# Nanobody swaps against a phosphotransferase IIB component

The target was the lichenan-specific phosphotransferase enzyme IIB component from Eubacteriales.

Target sequence: MYNIVLCCVSAVSSSVMVTKIKEACTRDNIKALVWSIGEAGLDLAWSEADVIMLTPQVRHLESKLKERQDRRIPVAVISDKDFAAMDGDAVLKQAIQLIEESKK

Starting nanobody: QVQLVESGGGLVQAGDSLRLSCAASGRTSSDDITGWFRQALGKEREFVAVIIPRIGLKYYTDSVKGRFTISRDNAKNTVYLQMNSLKPEDTAVYYCARPEWPYLGRIRDPENYDYWGQGTQVTVSS

Backbone model:
């Protein structure tokens, strides 16, 4: 099961993207947990997530999160194009690729 | 019910190319996930490539990246593995596989695939 965490300014601002990613998982019969947090929730999410996907609004967090030492998980920024389009398929593809590359 | 049949294996020289086919029959969809695995003599079955058509994902194990290409022909319910620049270490029985609905955990793990073909032998001589 893939544990995919979106990080945004708030859960409300990312709720459509979470829904789109969940719909993509259902269409492809992919077992995933997809959930969102704000920046304040990152410490709690870190122990559970297989990947952290940052929305463009919080891209400034990327370098800081990639340098954490306590548990290394992939972190990436959703492109402006994919976020503007609410492209759940593109974000799911990116998330799976990141998770699989990190856990080889 | 799904039946998978691999074809296109054979004996080739290092540097040669082969195209493997995975023909599916039964209840199939153009969006079906299909993986390729291989098993060399005395070794465990290992992941080679996967296609997830709906999201456009094609993912390869590192040792074949840039040499192998997975693709799909919607009209024929067939998934292909184009294998270029073959090396002796590519020698193996190649299997295609598909997961059962409602399911796919990790794409690299053969235990997450429920339908398997019989396999086709690929032998690459130096």
């Amino acid at each position: 099961m893939y544990n995919i965490v979106l990080c945004c300014v708030s859960a409300v601002s990312s709720s459509v993207m979470v829904t789109k990613i969940k719909e993509a998982c259902t269409r492809d019969n992919i077992k995933a947990l997809v959930w969102s947090i704000g920046e304040a929730g990152l410490d709690l999410a870190w122990s559970e997530a297989d990947v952290i996907m940052l929305t463009p609004q919080v891209r400034h967090l990327e370098s800081k999160l990639k340098e954490r030492q306590d548990r290394r998980i992939p972190v990436a920024v959703i492109s402006d194009k994919d976020f503007a389009a609410m492209d759940g398929d593109a974000v799911l593809k990116q998330a799976i690729q990141l998770i699989e590359e990190s856990k080889k | 019910q799904v039946q998978l049949v691999e074809s296109g294996g054979g004996l080739v020289q290092a540097g040669d190319s082969l195209r493997l086919s995975c023909a599916a029959s039964g209840r199939t969809s153009s969006d079906d996930i299909t993986g390729w695995f291989r098993q060399a003599l005395g070794k465990e079955r290992e992941f080679v490539a996967v296609i997830i058509p709906r999201i456009g994902l094609k993912y390869y194990t590192d040792s074949v990246k840039g040499r192998f290409t997975i693709s799909r022909d919607n009209a024929k319910n067939t998934v292909y593995l184009q294998m270029n620049s073959l090396k002796p270490e590519d020698t193996a029985v190649y299997y295609c596989a598909r997961p059962e609905w409602p399911y796919l955990g990790r794409i690299r793990d053969p235990e997450n695939y429920d339908y398997w073909g019989q396999g086709t032998q690929v032998t690459v001589s130096s």

All structures, and all verdicts on whether a swap strengthened, weakened or preserved binding, were computed rather than measured.

## Round 1: W101R

With W101R in CDR3 (numbered sequentially along the chain), the design ranked far better and became the template. Trp101 had rested against target Asn29 and hydrogen-bonded to it, whereas arginine only grazed it. Nearby, binder Tyr103 gained a backbone hydrogen bond with Asn29, so removing the rigid indole may have let the loop settle against the target's main chain.

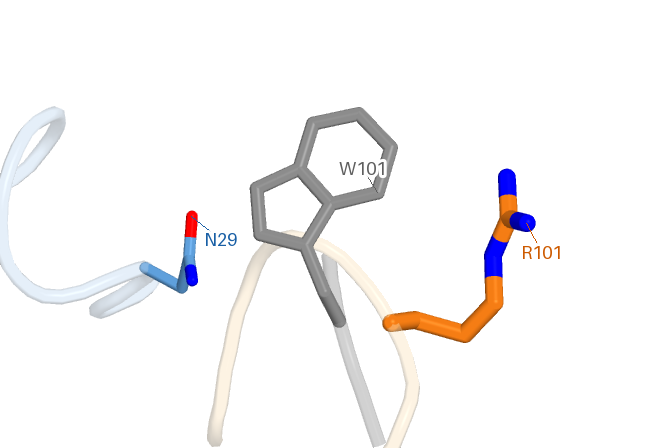
W101R beside target Asn29, with the old side chain gray, the new one orange and the target blue. Only one of the repeated predictions is pictured each time, with dashes for its possible hydrogen bonds; the text follows the consensus of the predictions, so the two can differ.

## Round 2: Y103R

The CDR3 swap Y103R ranked far worse than the template. Tyr103 had paired its backbone with target Asn29, but the variant could not be placed reliably. Arginine can make the same backbone bond, which suggested that the lost ring or the added charge was responsible.

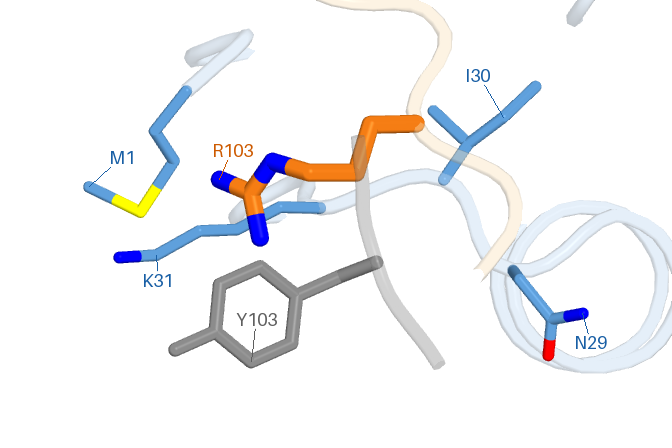
Y103R laid onto the template's pose, near target Met1, Asn29, Ile30 and Lys31.

## Round 3: I107T

I107T, also in CDR3, was predicted to impair binding severely. Ile107 had lain against target Glu100 while its backbone hydrogen-bonded to target Tyr2 and Glu100. Threonine keeps the branching but is smaller and polar. Lost nonpolar bulk was a plausible cause, though no dependable pose emerged to support it.

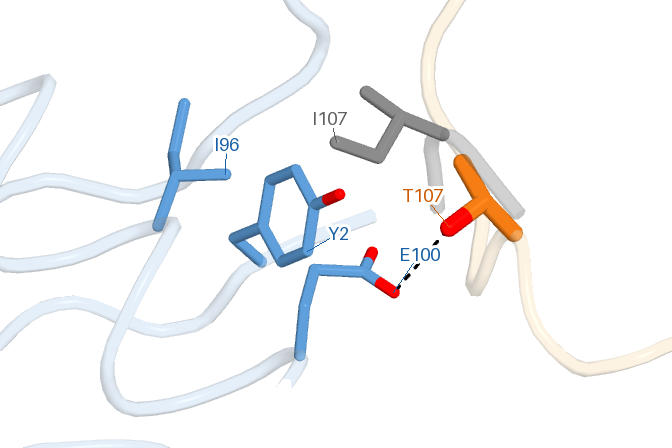
I107T with target Tyr2, Ile96 and Glu100.

## Round 4: R108I

Next along CDR3, R108I was predicted to be harmful. Arg108 had formed a salt bridge with Glu100 on the target's C-terminal helix. Isoleucine still touched that residue but could not pair with its charge, which probably contributed. Binder Tyr59 also traded its hydrogen bond to target Glu101 for one to the Glu100 backbone.

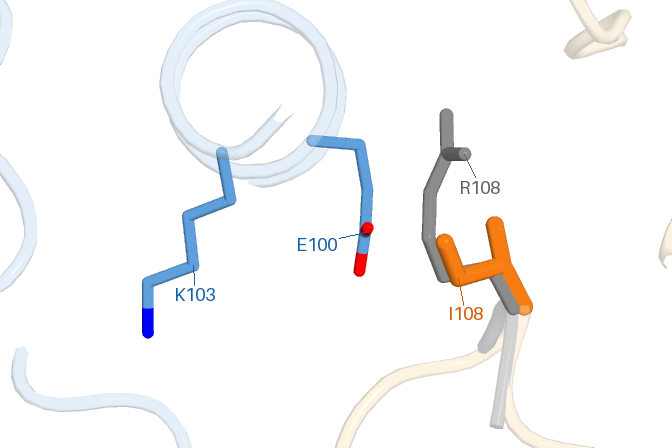
R108I with target Glu100 and Lys103.

## Round 5: I107L

The isomeric swap I107L ranked worse. Leucine kept the backbone bond to target Glu100 but lost the packing there and the bond to target Tyr2. Binder Tyr59 and Lys65 also lost their bonds to target Glu101. Since leucine is similarly hydrophobic, the position appeared to need isoleucine's shape as well.

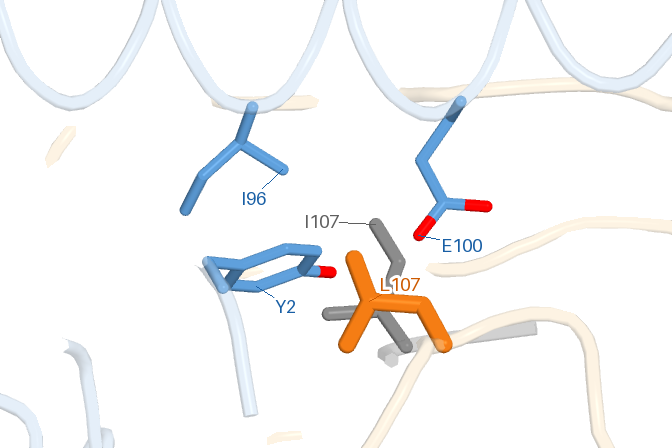
I107L with target Tyr2, Ile96 and Glu100.

## Round 6: I55V, Y59D and R106G

Together, I55V and Y59D in CDR2 and R106G in CDR3 were predicted to destabilize the complex greatly. Ile55 had covered target Asp89, Leu92 and Lys93, Tyr59 had engaged target Glu100 and Glu101, and Arg106 had leaned on target Tyr2 and Ile99.

All three side chains shrank, and Asp59 would have brought a negative charge toward two glutamates. The variant's placement was uncertain, and no single swap could be blamed.

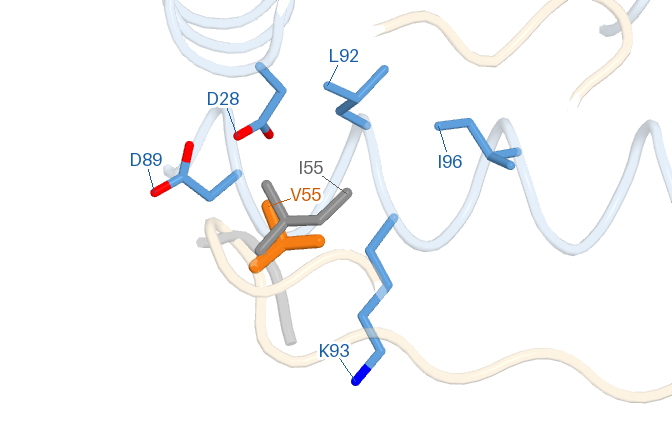
I55V laid onto the template's pose, among target Asp28, Asp89, Leu92, Lys93 and Ile96.

## Round 7: D109R

Reversing a CDR3 charge with D109R made the design rank far worse. Neither side chain held a lasting contact with the target, though binder Tyr59 and Lys65 lost their bonds to target Glu101. The contacts did not explain so large a drop; an effect on loop shape was one possibility.

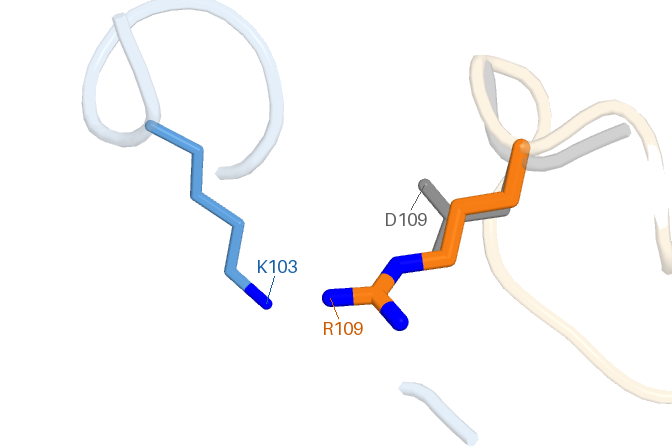
D109R with target Lys103.

## Round 8: R108K

R108K was predicted to impair binding. Lysine lay against target Glu100 and hydrogen-bonded to its backbone, but the salt bridge disappeared, as did the bonds from binder Tyr59 and Lys65 to target Glu101. Positive charge alone seemed insufficient, perhaps because arginine's longer, forked side chain reached the carboxylate more easily.

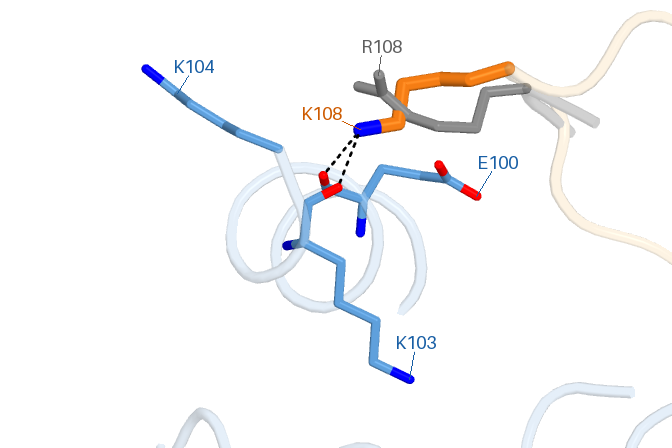
R108K with target Glu100, Lys103 and Lys104.

## Round 9: Y103F

Y103F was predicted to improve binding and joined W101R in the template. Phe103 kept the backbone pairing with target Asn29, added one with target Lys31 and settled against target Ile30. Without its hydroxyl, the ring probably suited that nonpolar neighbor better. The bonds from binder Tyr59 and Lys65 to target Glu101 vanished here too, so their loss did not always mean a poorer design.

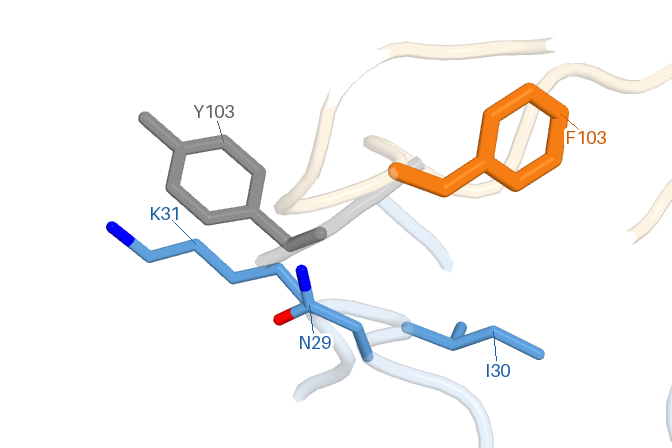
Y103F with target Asn29, Ile30 and Lys31.

## Round 10: G56D, R101K and R106Y

The combination of G56D in CDR2 with R101K and R106Y in CDR3 ranked better, and all three entered the template. Asp56 preserved a backbone bond to target Lys93, and Lys101 touched target Asn29 as arginine had.

Position 106 changed most. Arginine had sat close to the like charge of target Lys103, whereas tyrosine nestled against target Tyr2, Ile99 and Lys103 and hydrogen-bonded to target Asp50. The binder's bonds to target Glu101 also returned. This round alone could not divide the credit among the swaps.

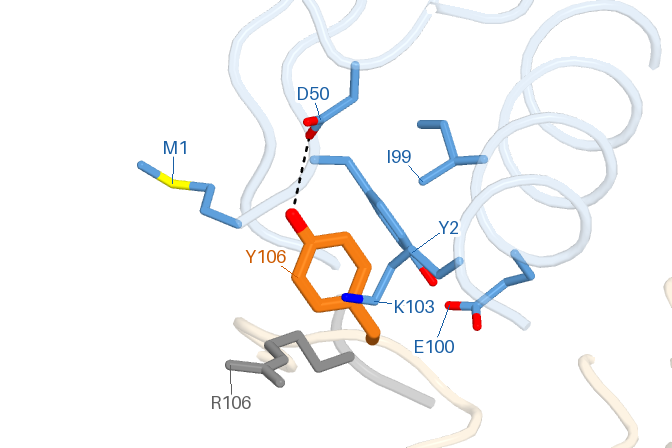
R106Y with target Tyr2, Asp50, Ile99 and Lys103.

## Round 11: I33D, L57I and Y106L

I33D, L57I and Y106L, one in each CDR, were jointly predicted to be very harmful. Ile33 had touched target Ile30, Leu57 had lain along target Lys93, Ile96 and Gln97, and Tyr106 had bonded to target Asp50.

No trustworthy pose was found. A charge beside the target's nonpolar Ile30, altered branching against the helix or loss of the tyrosine could each have contributed.

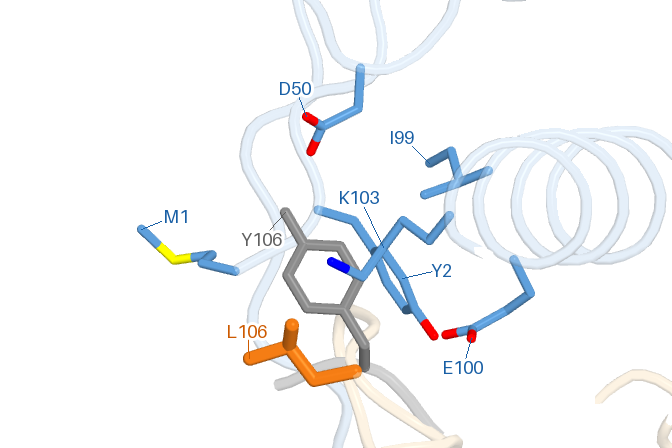
Y106L laid onto the template's pose, near target Tyr2, Asp50, Ile99 and Lys103.

## Round 12: K101W

Restoring tryptophan through K101W ranked worse. Both residues touched target Asn29, so the local contacts offered little explanation. Farther off, binder Arg54 lost its salt bridge to target Asp28, while binder Asp56 gained one to target Lys93. Together with round 1, this suggested that a flexible, positive side chain suited position 101 better than a bulky ring.

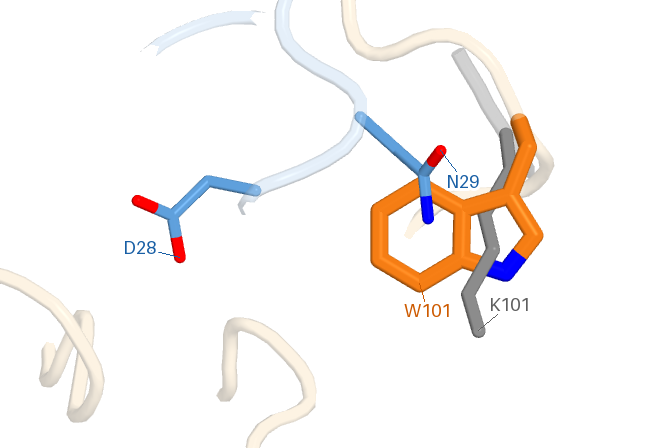
K101W with target Asp28 and Asn29.

## Round 13: I55L

I55L was predicted to be harmless, ranking about level with the template, which kept isoleucine. Leucine maintained the contacts with target Asp89, Leu92 and Lys93 and also reached target Asp28. Meanwhile, binder Arg54 lost its salt bridges to Asp28 and Asp89 and its bond to the backbone of target Ala24. The gain and losses may have offset each other.

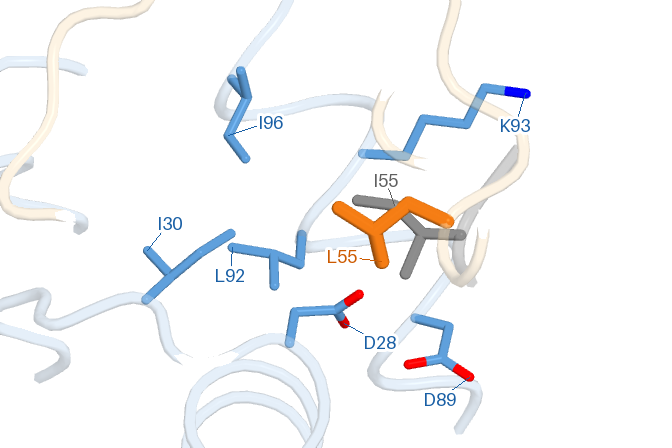
I55L with target Asp28, Asp89, Leu92 and Lys93.

## Round 14: Y106R

The reversion Y106R was predicted to destabilize the complex sharply. Arginine formed a salt bridge with target Asp50, but gave up the packing against target Tyr2 and Ile99 and brought its charge near target Lys103. This swap isolated the value of Tyr106 in the template: a neutral ring that both packed and hydrogen-bonded seemed worth more than an ion pair.

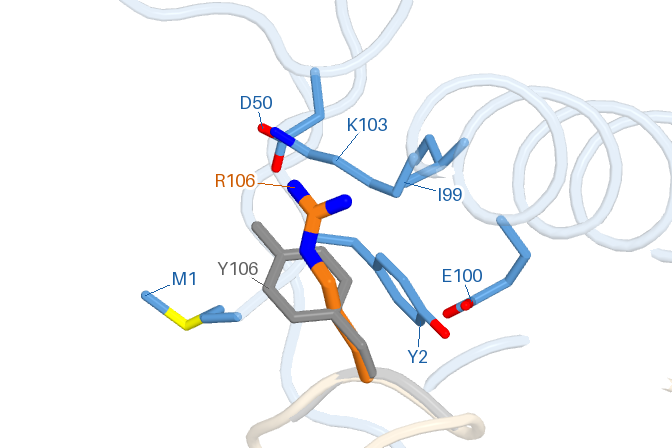
Y106R with target Tyr2, Asp50, Ile99 and Lys103.

## Round 15: D56G, F103L and G105R

A variant carrying D56G, F103L and G105R ranked far worse. Asp56 had bonded through its backbone to target Lys93, Phe103 had lain against target Ile30, and CDR3's Gly105 had only brushed target Met1 and Tyr2. Arginine may have crowded the target's N-terminus, or leucine may have replaced the ring poorly. With three swaps and no reliable pose, the cause stayed open.

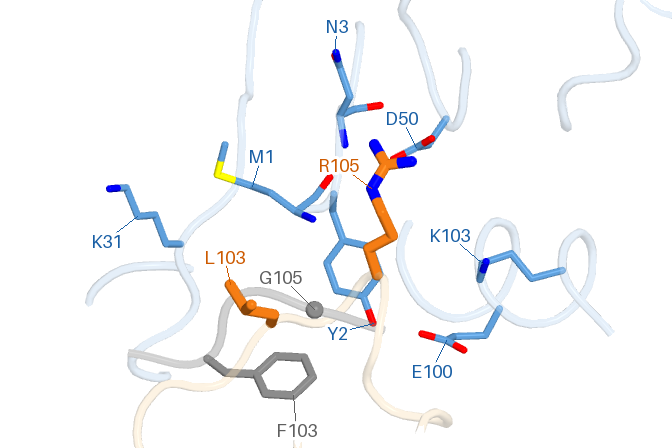
G105R and F103L laid onto the template's pose, near target Met1, Tyr2, Lys31 and Asp50.

## Round 16: R108N

R108N ranked worse and was not kept. Asparagine still touched and hydrogen-bonded to target Glu100, but lacked the salt bridge and the packing against target Lys103 and Lys104. Every replacement for Arg108 had lost that bridge, making it the likeliest common cause.

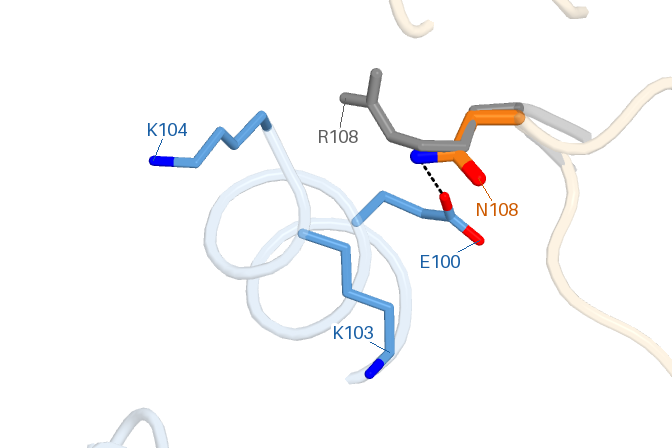
R108N with target Glu100, Lys103 and Lys104.

## The final design: G56D, W101K, Y103F and R106Y

The template from round 10 was the best overall. It ranked far better than the starting nanobody, and its interface was predicted with confidence.

Final sequence: QVQLVESGGGLVQAGDSLRLSCAASGRTSSDDITGWFRQALGKEREFVAVIIPRIDLKYYTDSVKGRFTISRDNAKNTVYLQMNSLKPEDTAVYYCARPEKPFLGYIRDPENYDYWGQGTQVTVSS

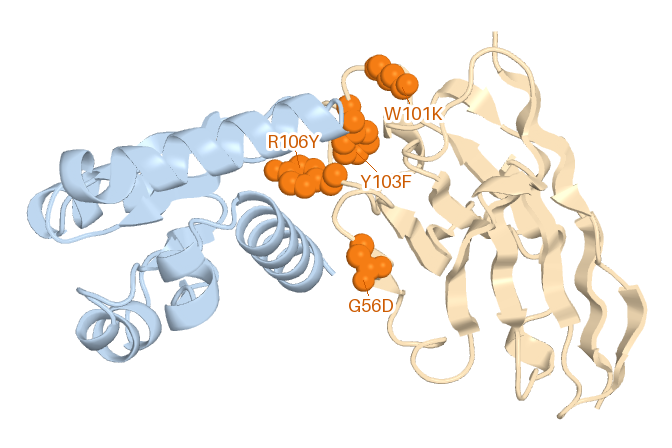
The final complex, with the target pale blue, the binder pale orange and the side chains from G56D, W101K, Y103F and R106Y as orange spheres.

## What the predictions favored

The predictions favored a CDR3 whose backbone hydrogen-bonded to target Met1, Tyr2, Asn29, Lys31 and Glu100. Within that loop, they preferred lysine or arginine over tryptophan at 101, phenylalanine at 103 against target Ile30, and tyrosine at 106 among target Tyr2, Asp50, Ile99 and Lys103. Target Glu100 was best served by binder Ile107 for packing and Arg108 for a salt bridge.

CDR2 covered the target's C-terminal helix with the nonpolar Ile55 and Leu57 and the aromatic Tyr59. Leucine was tolerated at binder position 55, while the value of Asp56 was never isolated.

The predictions argued against arginine at binder positions 103, 106 and 109, and against even conservative replacements at 107 and 108. Swaps at 33, 57, 59 and 105 fared badly only in combinations, so their individual needs remained unsettled.